Nanobody mutations against a plant pterin dehydratase

The target is 4a-hydroxytetrahydrobiopterin dehydratase from a seed plant. The binding site spans its N-terminal stretch, one face of a central helix, and helices and loops near the C-terminus.

Target sequence: MADLTSKKCVPCDSKDIRPMSEQSANELLAQVQGWNLLSEGGVMKLHRSCKVKSFTKGLEFFQLVADVAEAEGHHPDLHLVGWNNVKIDIWTHSVGGLTENDFILAAKINSLHVEHLLRRKAVA

Starting binder, a nanobody: EVQLVESGGGLVQPGRSLTLSCAASGFTSDLNNAGWYRQAPGKQRELVAAIYILTASYADSVKGRFTISRDNAKNSIYLQMNSLRPEDTALYYCAANELTEGGRFYWGQGTQVTVSS

Folding the sequences together gives this model.
């Protein structure tokens, strides 16, 4: 299976492009630890949530995520709510669902050096 | 073979500066995603600075004193450490991602920084 972090997001001009099937999305999900599939209003999205150490650390985290998104030309929905709760949703608006670009972005976000910004999760 | 080699550590007096270097070889892509970590005796390894492309982020304990930078022409990552304190004494490691391995972190062997009068 090709490594997602080695790929580059491509422009997704929507006229002939279809959203990914749930089966295809589940196959790619194994490559993006910590992400889940979420369906909202018939739109399938990649979803990740975590806690940050503080509100300003959340903004720092989002700046790093923004740099990934700008480099790829593919952008997530970013939510910082309740001062330290981060939710990131990734989907392709032009097709109303998931494309490989969404998984590429998720994998590259996972590769960021961010332990100093996030609260630790319990192991096991 | 991916390798990271740190250099520039040493013994320095408090308030002085050091520059650490991390030379990379065997990476298939630019060093866009890297960090500096440190481990003092009896403590867990901690991130002190991270960089993605041009955005840097720092641990609170070093913010304003340390600067991470990247030179892709030299395949190197740097840590400028100013106003050094005894609590900065640690073994410093460079870490960087090999994108073809799912963002897997590769680590150098470390360079010792000792801040003491």

All structures and binding changes here are computed, not measured in a laboratory. Numbering runs sequentially along each chain rather than by an antibody scheme. Mutations are always in the binder, and each variant is compared with its parent, the best design so far.

In the starting binder, Gly35 grazes target His113, and Tyr52 rests against target Asp67, Val68 and Leu112. Might a variant with Gly35Leu and Tyr52Ser be expected to bind more poorly?

Prediction: Yes, far more poorly, with no reliable pose. Serine may forfeit the ring's packing, or leucine may crowd His113.

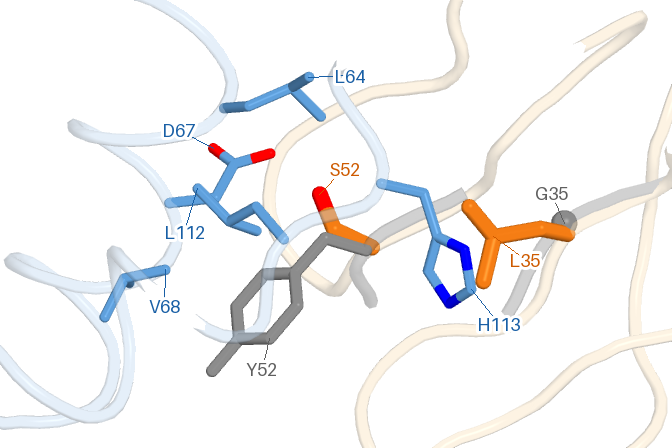
Tyr52Ser and Gly35Leu are overlaid on the parent's pose, with old side chains gray, new ones orange, and target residues, including Val68 and His113, blue. Only one of the repeated predictions is pictured each time, with dashes for its possible hydrogen bonds; the text goes by what most predictions agree on, which may be fewer bonds.

Binder Asn33 hydrogen-bonds to the side chain and backbone of target Ser111, Ala95 brushes target His113, and Ala96 has no steady contact. Would Asn33Met, Ala95Ser and Ala96Thr give the target a stronger predicted partner?

Prediction: No, a much weaker one that cannot be placed confidently. Methionine cannot reproduce the amide's hydrogen bonds, which may contribute.

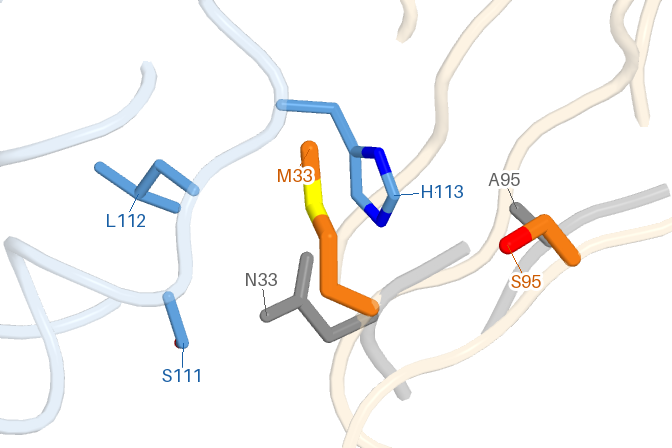
Asn33Met and Ala95Ser are shown with target Ser111, Leu112 and His113.

Binder Ala50 and Phe105 both lie against target His113. Is it true that Ala50Ser and Phe105Arg would leave modelled binding unaffected?

Prediction: No, binding should rise greatly, and this variant becomes the parent. Both residues still pack against His113. Ser50 adds a hydrogen bond to its backbone, and Arg105 bonds to the backbones of target Ser111 and Leu112. Binder Leu99 also gains a backbone bond with target Ser6. The new donors probably suit the carbonyls exposed where a target helix gives way to a loop.

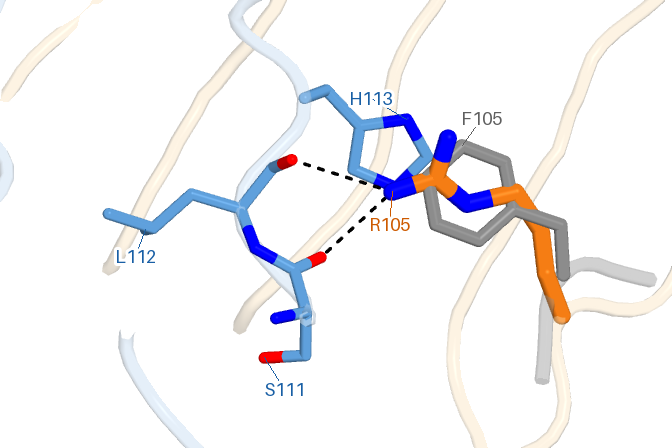
Phe105Arg is shown with target Ser111, Leu112 and His113.

Binder Gly35 sits by target His113, Gly102 bonds through its backbone to target Asp3, and Arg105 holds the loop just described. Might Gly35Ile, Gly102Val and Arg105Lys be expected to weaken binding?

Prediction: Yes, severely, and no dependable pose emerges. Branched side chains may not fit where the glycines sit, and lysine keeps arginine's charge without its broad array of donors.

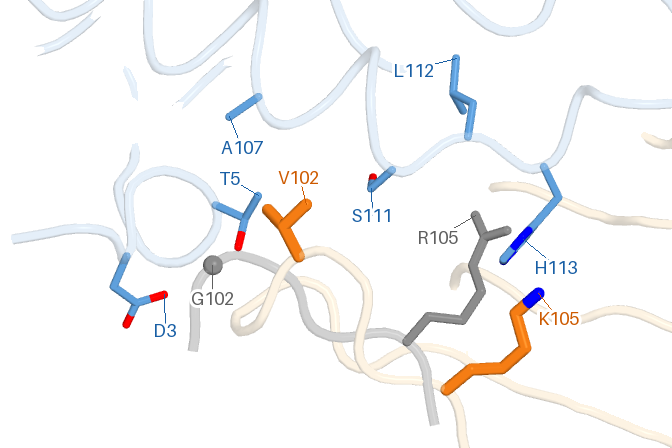
Arg105Lys and Gly102Val appear with target Asp3, Thr5, Ser111 and His113.

Binder Asn33, Gly35 and Gly102 meet target Ser111, His113 and Asp3, respectively. Would Asn33His, Gly35Ser and Gly102Pro make a stronger predicted partner?

Prediction: No, a far weaker one, without a convincing pose. Histidine may miss the Ser111 bonds, while proline restricts the backbone and removes its amide hydrogen.

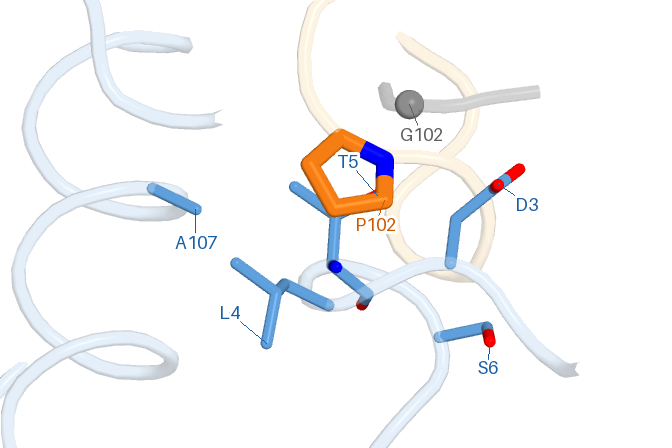
Gly102Pro is overlaid on the parent's pose near target Asp3, Thr5 and Ser6.

Binder Ser57 hydrogen-bonds to target Glu60 and His116, Tyr58 skims that histidine, and Gly102 bonds to target Asp3. Would Ser57Gly, Tyr58Arg and Gly102Thr leave computed binding unchanged?

Prediction: No, it should drop sharply, and the pose is uncertain. Losing the serine hydroxyl or Gly102's flexibility could be responsible.

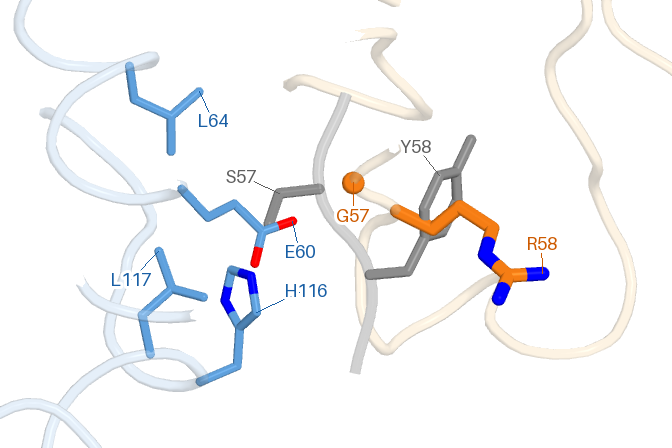
Ser57Gly and Tyr58Arg appear with target Glu60, Leu64 and His116.

Binder Ile53 just reaches target Ala71, Leu54 has no steady contact, and the Glu101 backbone bonds to target Asp3. Might Ile53Leu, Leu54Arg and Glu101Gln be expected to impair binding?

Prediction: No, this variant should bind better, and all three mutations are carried forward. Leu53 adds only a faint touch on target Asp67, Arg54 stays unengaged, and Gln101 keeps the backbone bond, so contacts do not explain the gain. A more positive binder may suit the acidic Asp3 and Asp67.

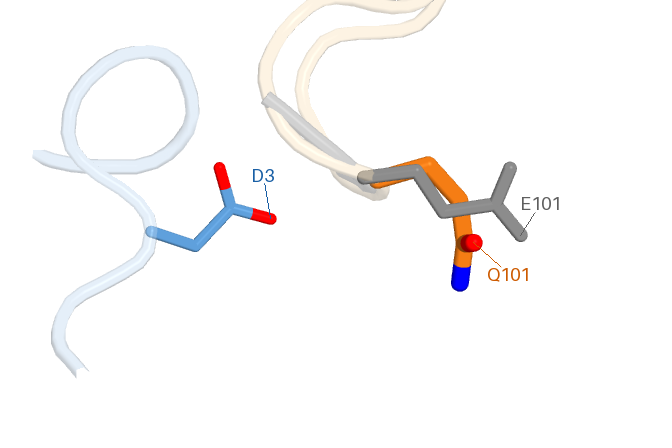
Glu101Gln is shown with target Asp3.

Binder Asn97 hydrogen-bonds to target His113, Thr100 brushes the target's N-terminal stretch, and Arg105 bonds to the target backbone at Ser111 and Leu112. Would Asn97Thr, Thr100Ser and Arg105Tyr yield a stronger predicted partner?

Prediction: No, a much weaker one. Yet Thr97 and Tyr105 retain those bonds, Thr97 adds one to Ser111, and Ser100 remains peripheral. The contacts leave the loss unexplained, though arginine's charged guanidinium may matter.

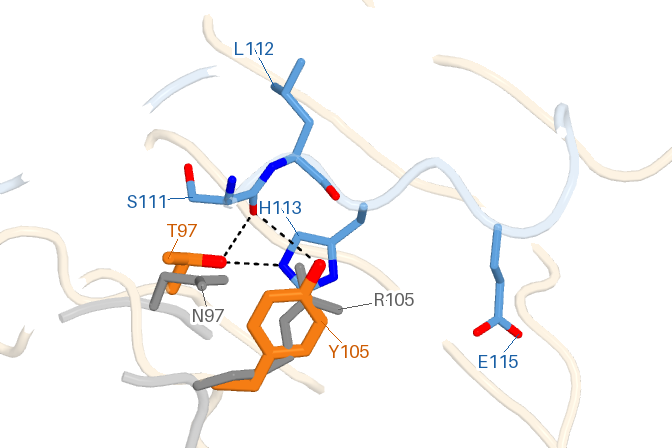
Arg105Tyr and Asn97Thr appear with target Ser111, Leu112 and His113.

Binder Tyr58 skims target His116, the Gly103 backbone bonds to target Thr5, and Arg105 bonds to the target loop. Is it true that Tyr58His, Gly103His and Arg105Glu would leave modelled binding unaffected?

Prediction: No, binding should drop. His58 remains marginal, His103 trades its bond for packing on Thr5, and Glu105 keeps only packing against target His113. A carboxylate cannot donate hydrogen bonds to carbonyls, a plausible part of the cost.

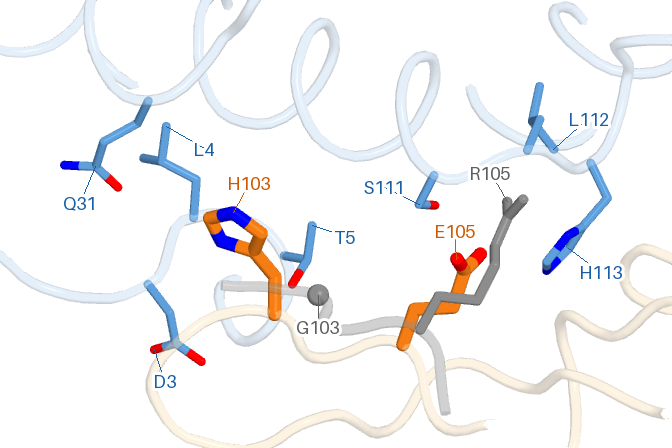
Arg105Glu and Gly103His appear with target Thr5, Ser111 and His113.

With binder Gly103 still bonded to target Thr5 and Arg105 to the loop, might Gly103Thr and Arg105Leu be expected to reduce binding?

Prediction: Yes, poorer binding is expected. Thr103 bonds to target Asp3 and Thr5, but Leu105 scarcely reaches target His113. Binder Tyr37 also loses its packing on target Glu115, and Leu99 its bond to Thr5. Threonine's contacts apparently cannot offset these losses.

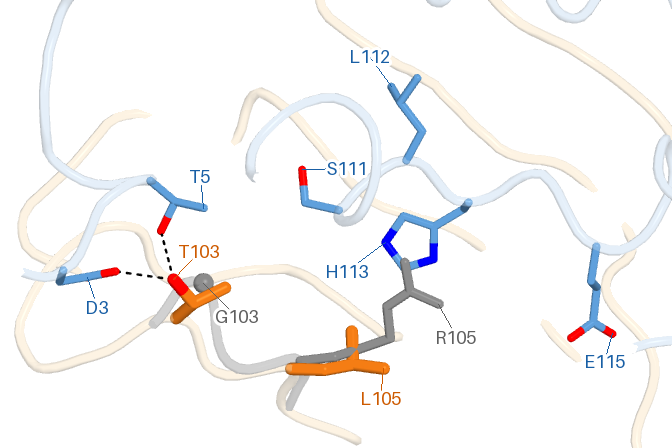
Gly103Thr and Arg105Leu appear with target Asp3, Thr5 and His113.

Binder Ser57 bonds to target Glu60 and His116, while Thr100 lightly touches target Asp3, Thr5 and Ser6. Would Ser57Leu and Thr100Tyr make a stronger predicted partner?

Prediction: No, a weaker one. Leu57 packs against target Glu60, Leu64 and His116, and Tyr100 against Ser6. The added packing seems a poor exchange for serine's hydrogen bonds.

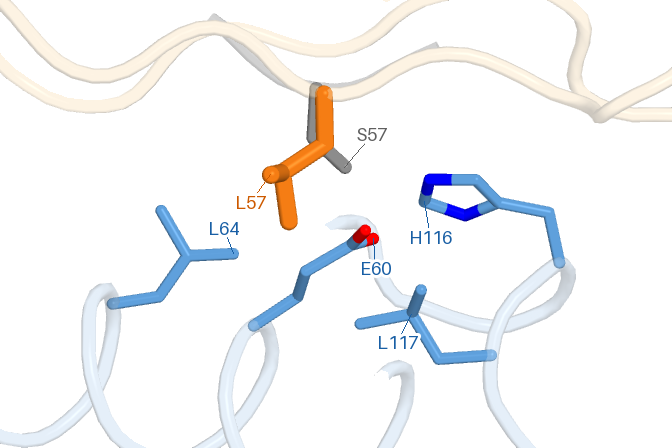
Ser57Leu is shown with target Glu60, Leu64 and His116.

Binder Ser50 bonds to the backbone of target His113, and Gln101 uses its own backbone to bond to target Asp3. Would Ser50Ala and Gln101Arg leave computed binding unchanged?

Prediction: Yes, essentially, and the parent is kept. Ala50 retains only its packing, and Arg101 has no steady contact, suggesting that neither bond is essential.

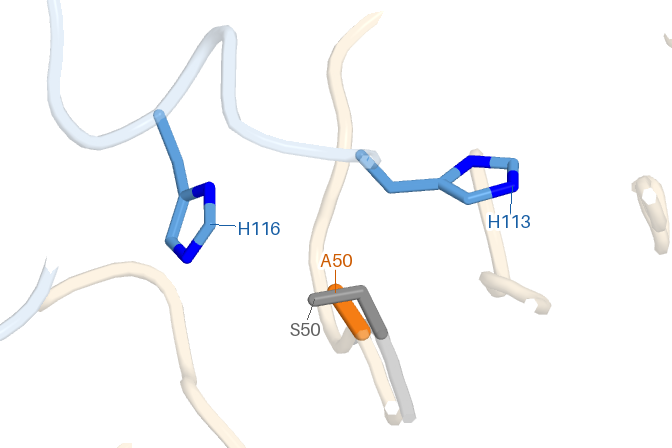
Ser50Ala is shown with target His113 and His116.

Binder Ser50 and Arg105 both bond to the target loop's backbone. Might restoring the starting residues, through Ser50Ala and Arg105Phe, be expected to weaken binding?

Prediction: Yes, binding should be poorer. Both still pack against target His113 but lose their hydrogen bonds, although binder Asn97 gains one to target Ser111. Since the previous variant tolerates Ser50Ala, losing Arg105 is the likelier cause.

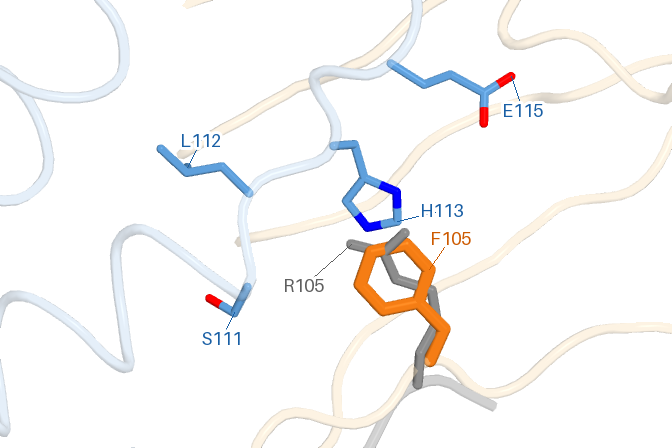
Arg105Phe is shown with target Ser111, Leu112 and His113.

Binder Asn33 bonds to target Ser111, the Leu99 backbone to target Thr5 and Ser6, and Arg105 to the loop. Would Asn33Thr, Leu99His and Arg105Leu give a stronger predicted partner?

Prediction: No, a far weaker one. Thr33 and Leu105 make only glancing contact, while His99 holds Thr5 but loses Ser6. Releasing Ser111 from two sides at once is probably costly.

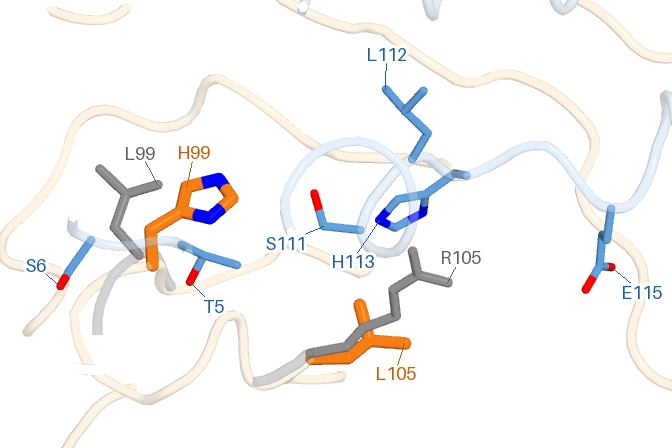
Leu99His and Arg105Leu appear with target Thr5, Ser6, Ser111 and His113.

Binder Asn33 bonds to target Ser111, while Gly35 and Tyr58 graze target His113 and His116, respectively. Is it true that Asn33Gln, Gly35Arg and Tyr58Thr would leave modelled binding unaffected?

Prediction: No, it should fall steeply, with no trustworthy pose. Glutamine's longer reach may misplace the amide, and arginine may be too large for position 35.

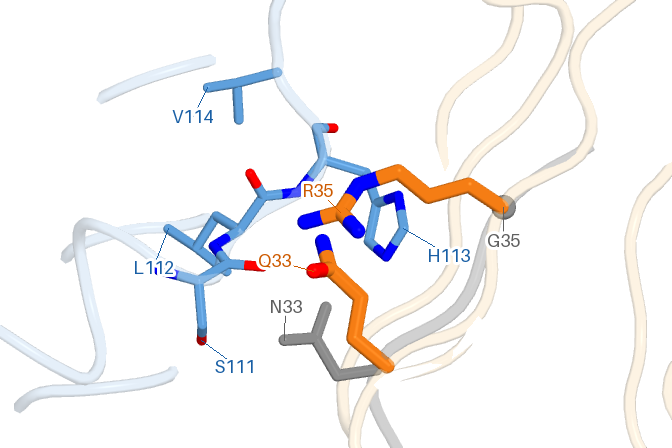
Asn33Gln and Gly35Arg are overlaid on the parent's pose near target Ser111 and His113.

Binder Asn33, Thr55 and Asn97 hydrogen-bond to target Ser111, Asp67 and His113, respectively, and Thr55 also rests on target Leu64. Might Asn33Met, Thr55Tyr and Asn97His be expected to reduce binding?

Prediction: Yes, greatly, and the binder finds no clear placement. Bulkier replacements may disrupt the close fit of these small polar residues.

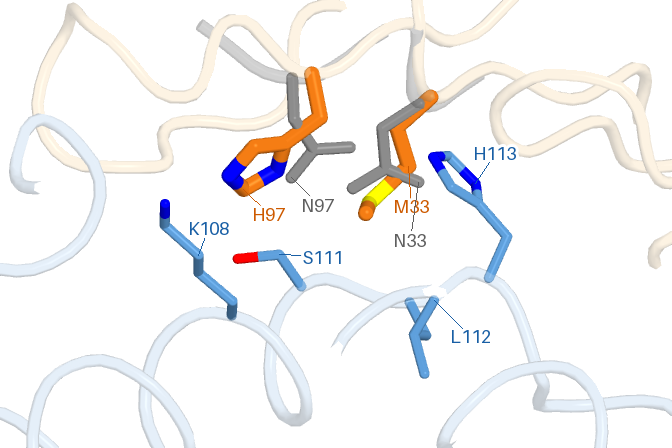
Asn33Met and Asn97His appear with target Lys108, Ser111 and His113.

Binder Gly35 and Ala96 each make slight contact with target His113. Would Gly35Leu and Ala96Thr produce a stronger predicted partner?

Prediction: No, a much weaker one, lacking a reliable pose. Every variant replacing Gly35 fares this way, hinting at tight space there, though each carries other mutations too.

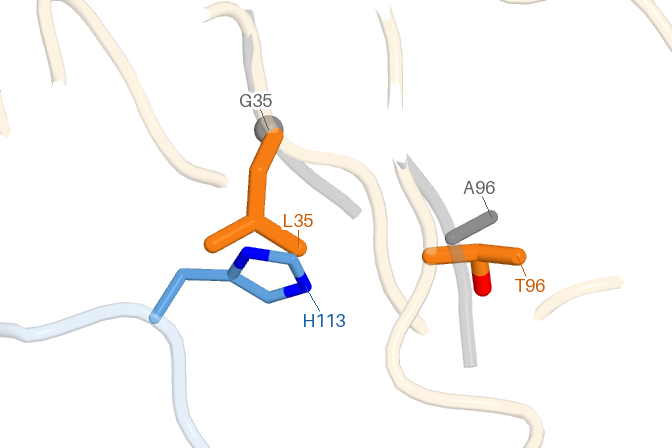
Gly35Leu and Ala96Thr are overlaid on the parent's pose beside target His113.

Binder Ala56 has no steady contact, Ser57 bonds to target Glu60 and His116, and Glu98 brushes target Thr5. Would Ala56Thr, Ser57Thr and Glu98Asp leave computed binding unchanged?

Prediction: Yes, it should be similar, and the parent stays. Thr56 and Asp98 make no lasting contact. Thr57 loses the Glu60 bond but keeps the one to His116 and packs against target Leu64 and His116, so a small hydroxyl side chain may suffice.

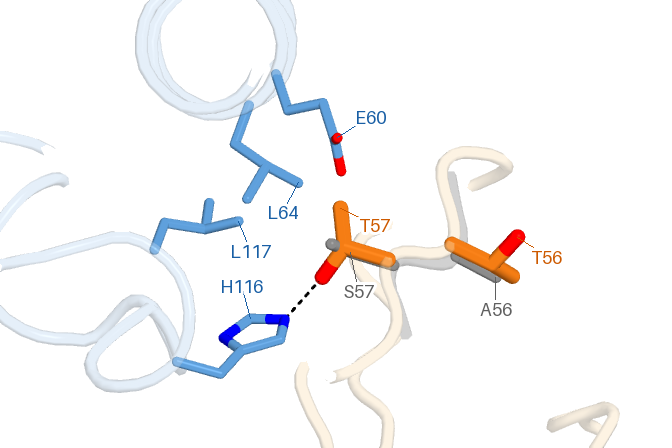
Ser57Thr and Ala56Thr appear with target Glu60, Leu64 and His116.

The best design overall carries Ala50Ser, Ile53Leu, Leu54Arg, Glu101Gln and Phe105Arg. It is predicted to bind far better than the start, with moderate confidence in its interface.

Final sequence: EVQLVESGGGLVQPGRSLTLSCAASGFTSDLNNAGWYRQAPGKQRELVASIYLRTASYADSVKGRFTISRDNAKNSIYLQMNSLRPEDTALYYCAANELTQGGRRYWGQGTQVTVSS

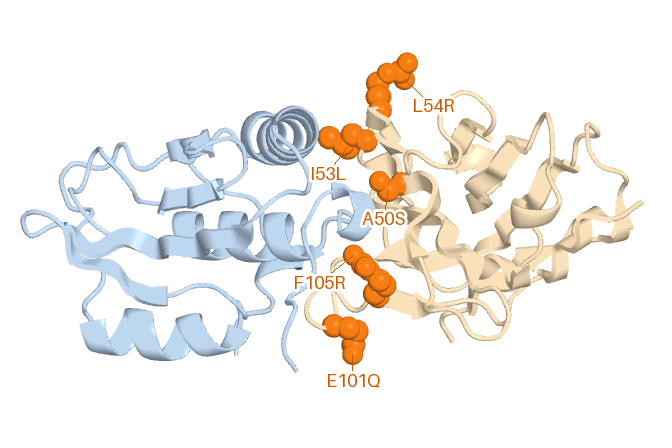
The final complex shows the target in pale blue and the binder in pale orange, with side chains that differ from the start as orange spheres.

The predictions favor a binder that surrounds target His113 and hydrogen-bonds to the neighboring Ser111 and Leu112. Arginine at binder position 105 has the best support, alongside compact amides at 33 and 97, glycine at 35, and serine or alanine at 50. Along the target's helices, the favored design packs with Tyr52 and offers small hydroxyl side chains at 55 and 57. The backbone of binder residues 99 and 101 to 103 holds the target's N-terminal stretch, while framework residues Tyr37, Gln44, Leu47 and Asp60 add contacts that no mutation directly tests.

The predictions disfavor replacing Asn33 or Arg105, adding side chains at glycines 35, 102 and 103, and trading hydrogen bonds for bulk. Because every variant combines mutations, these preferences for single positions remain inferences.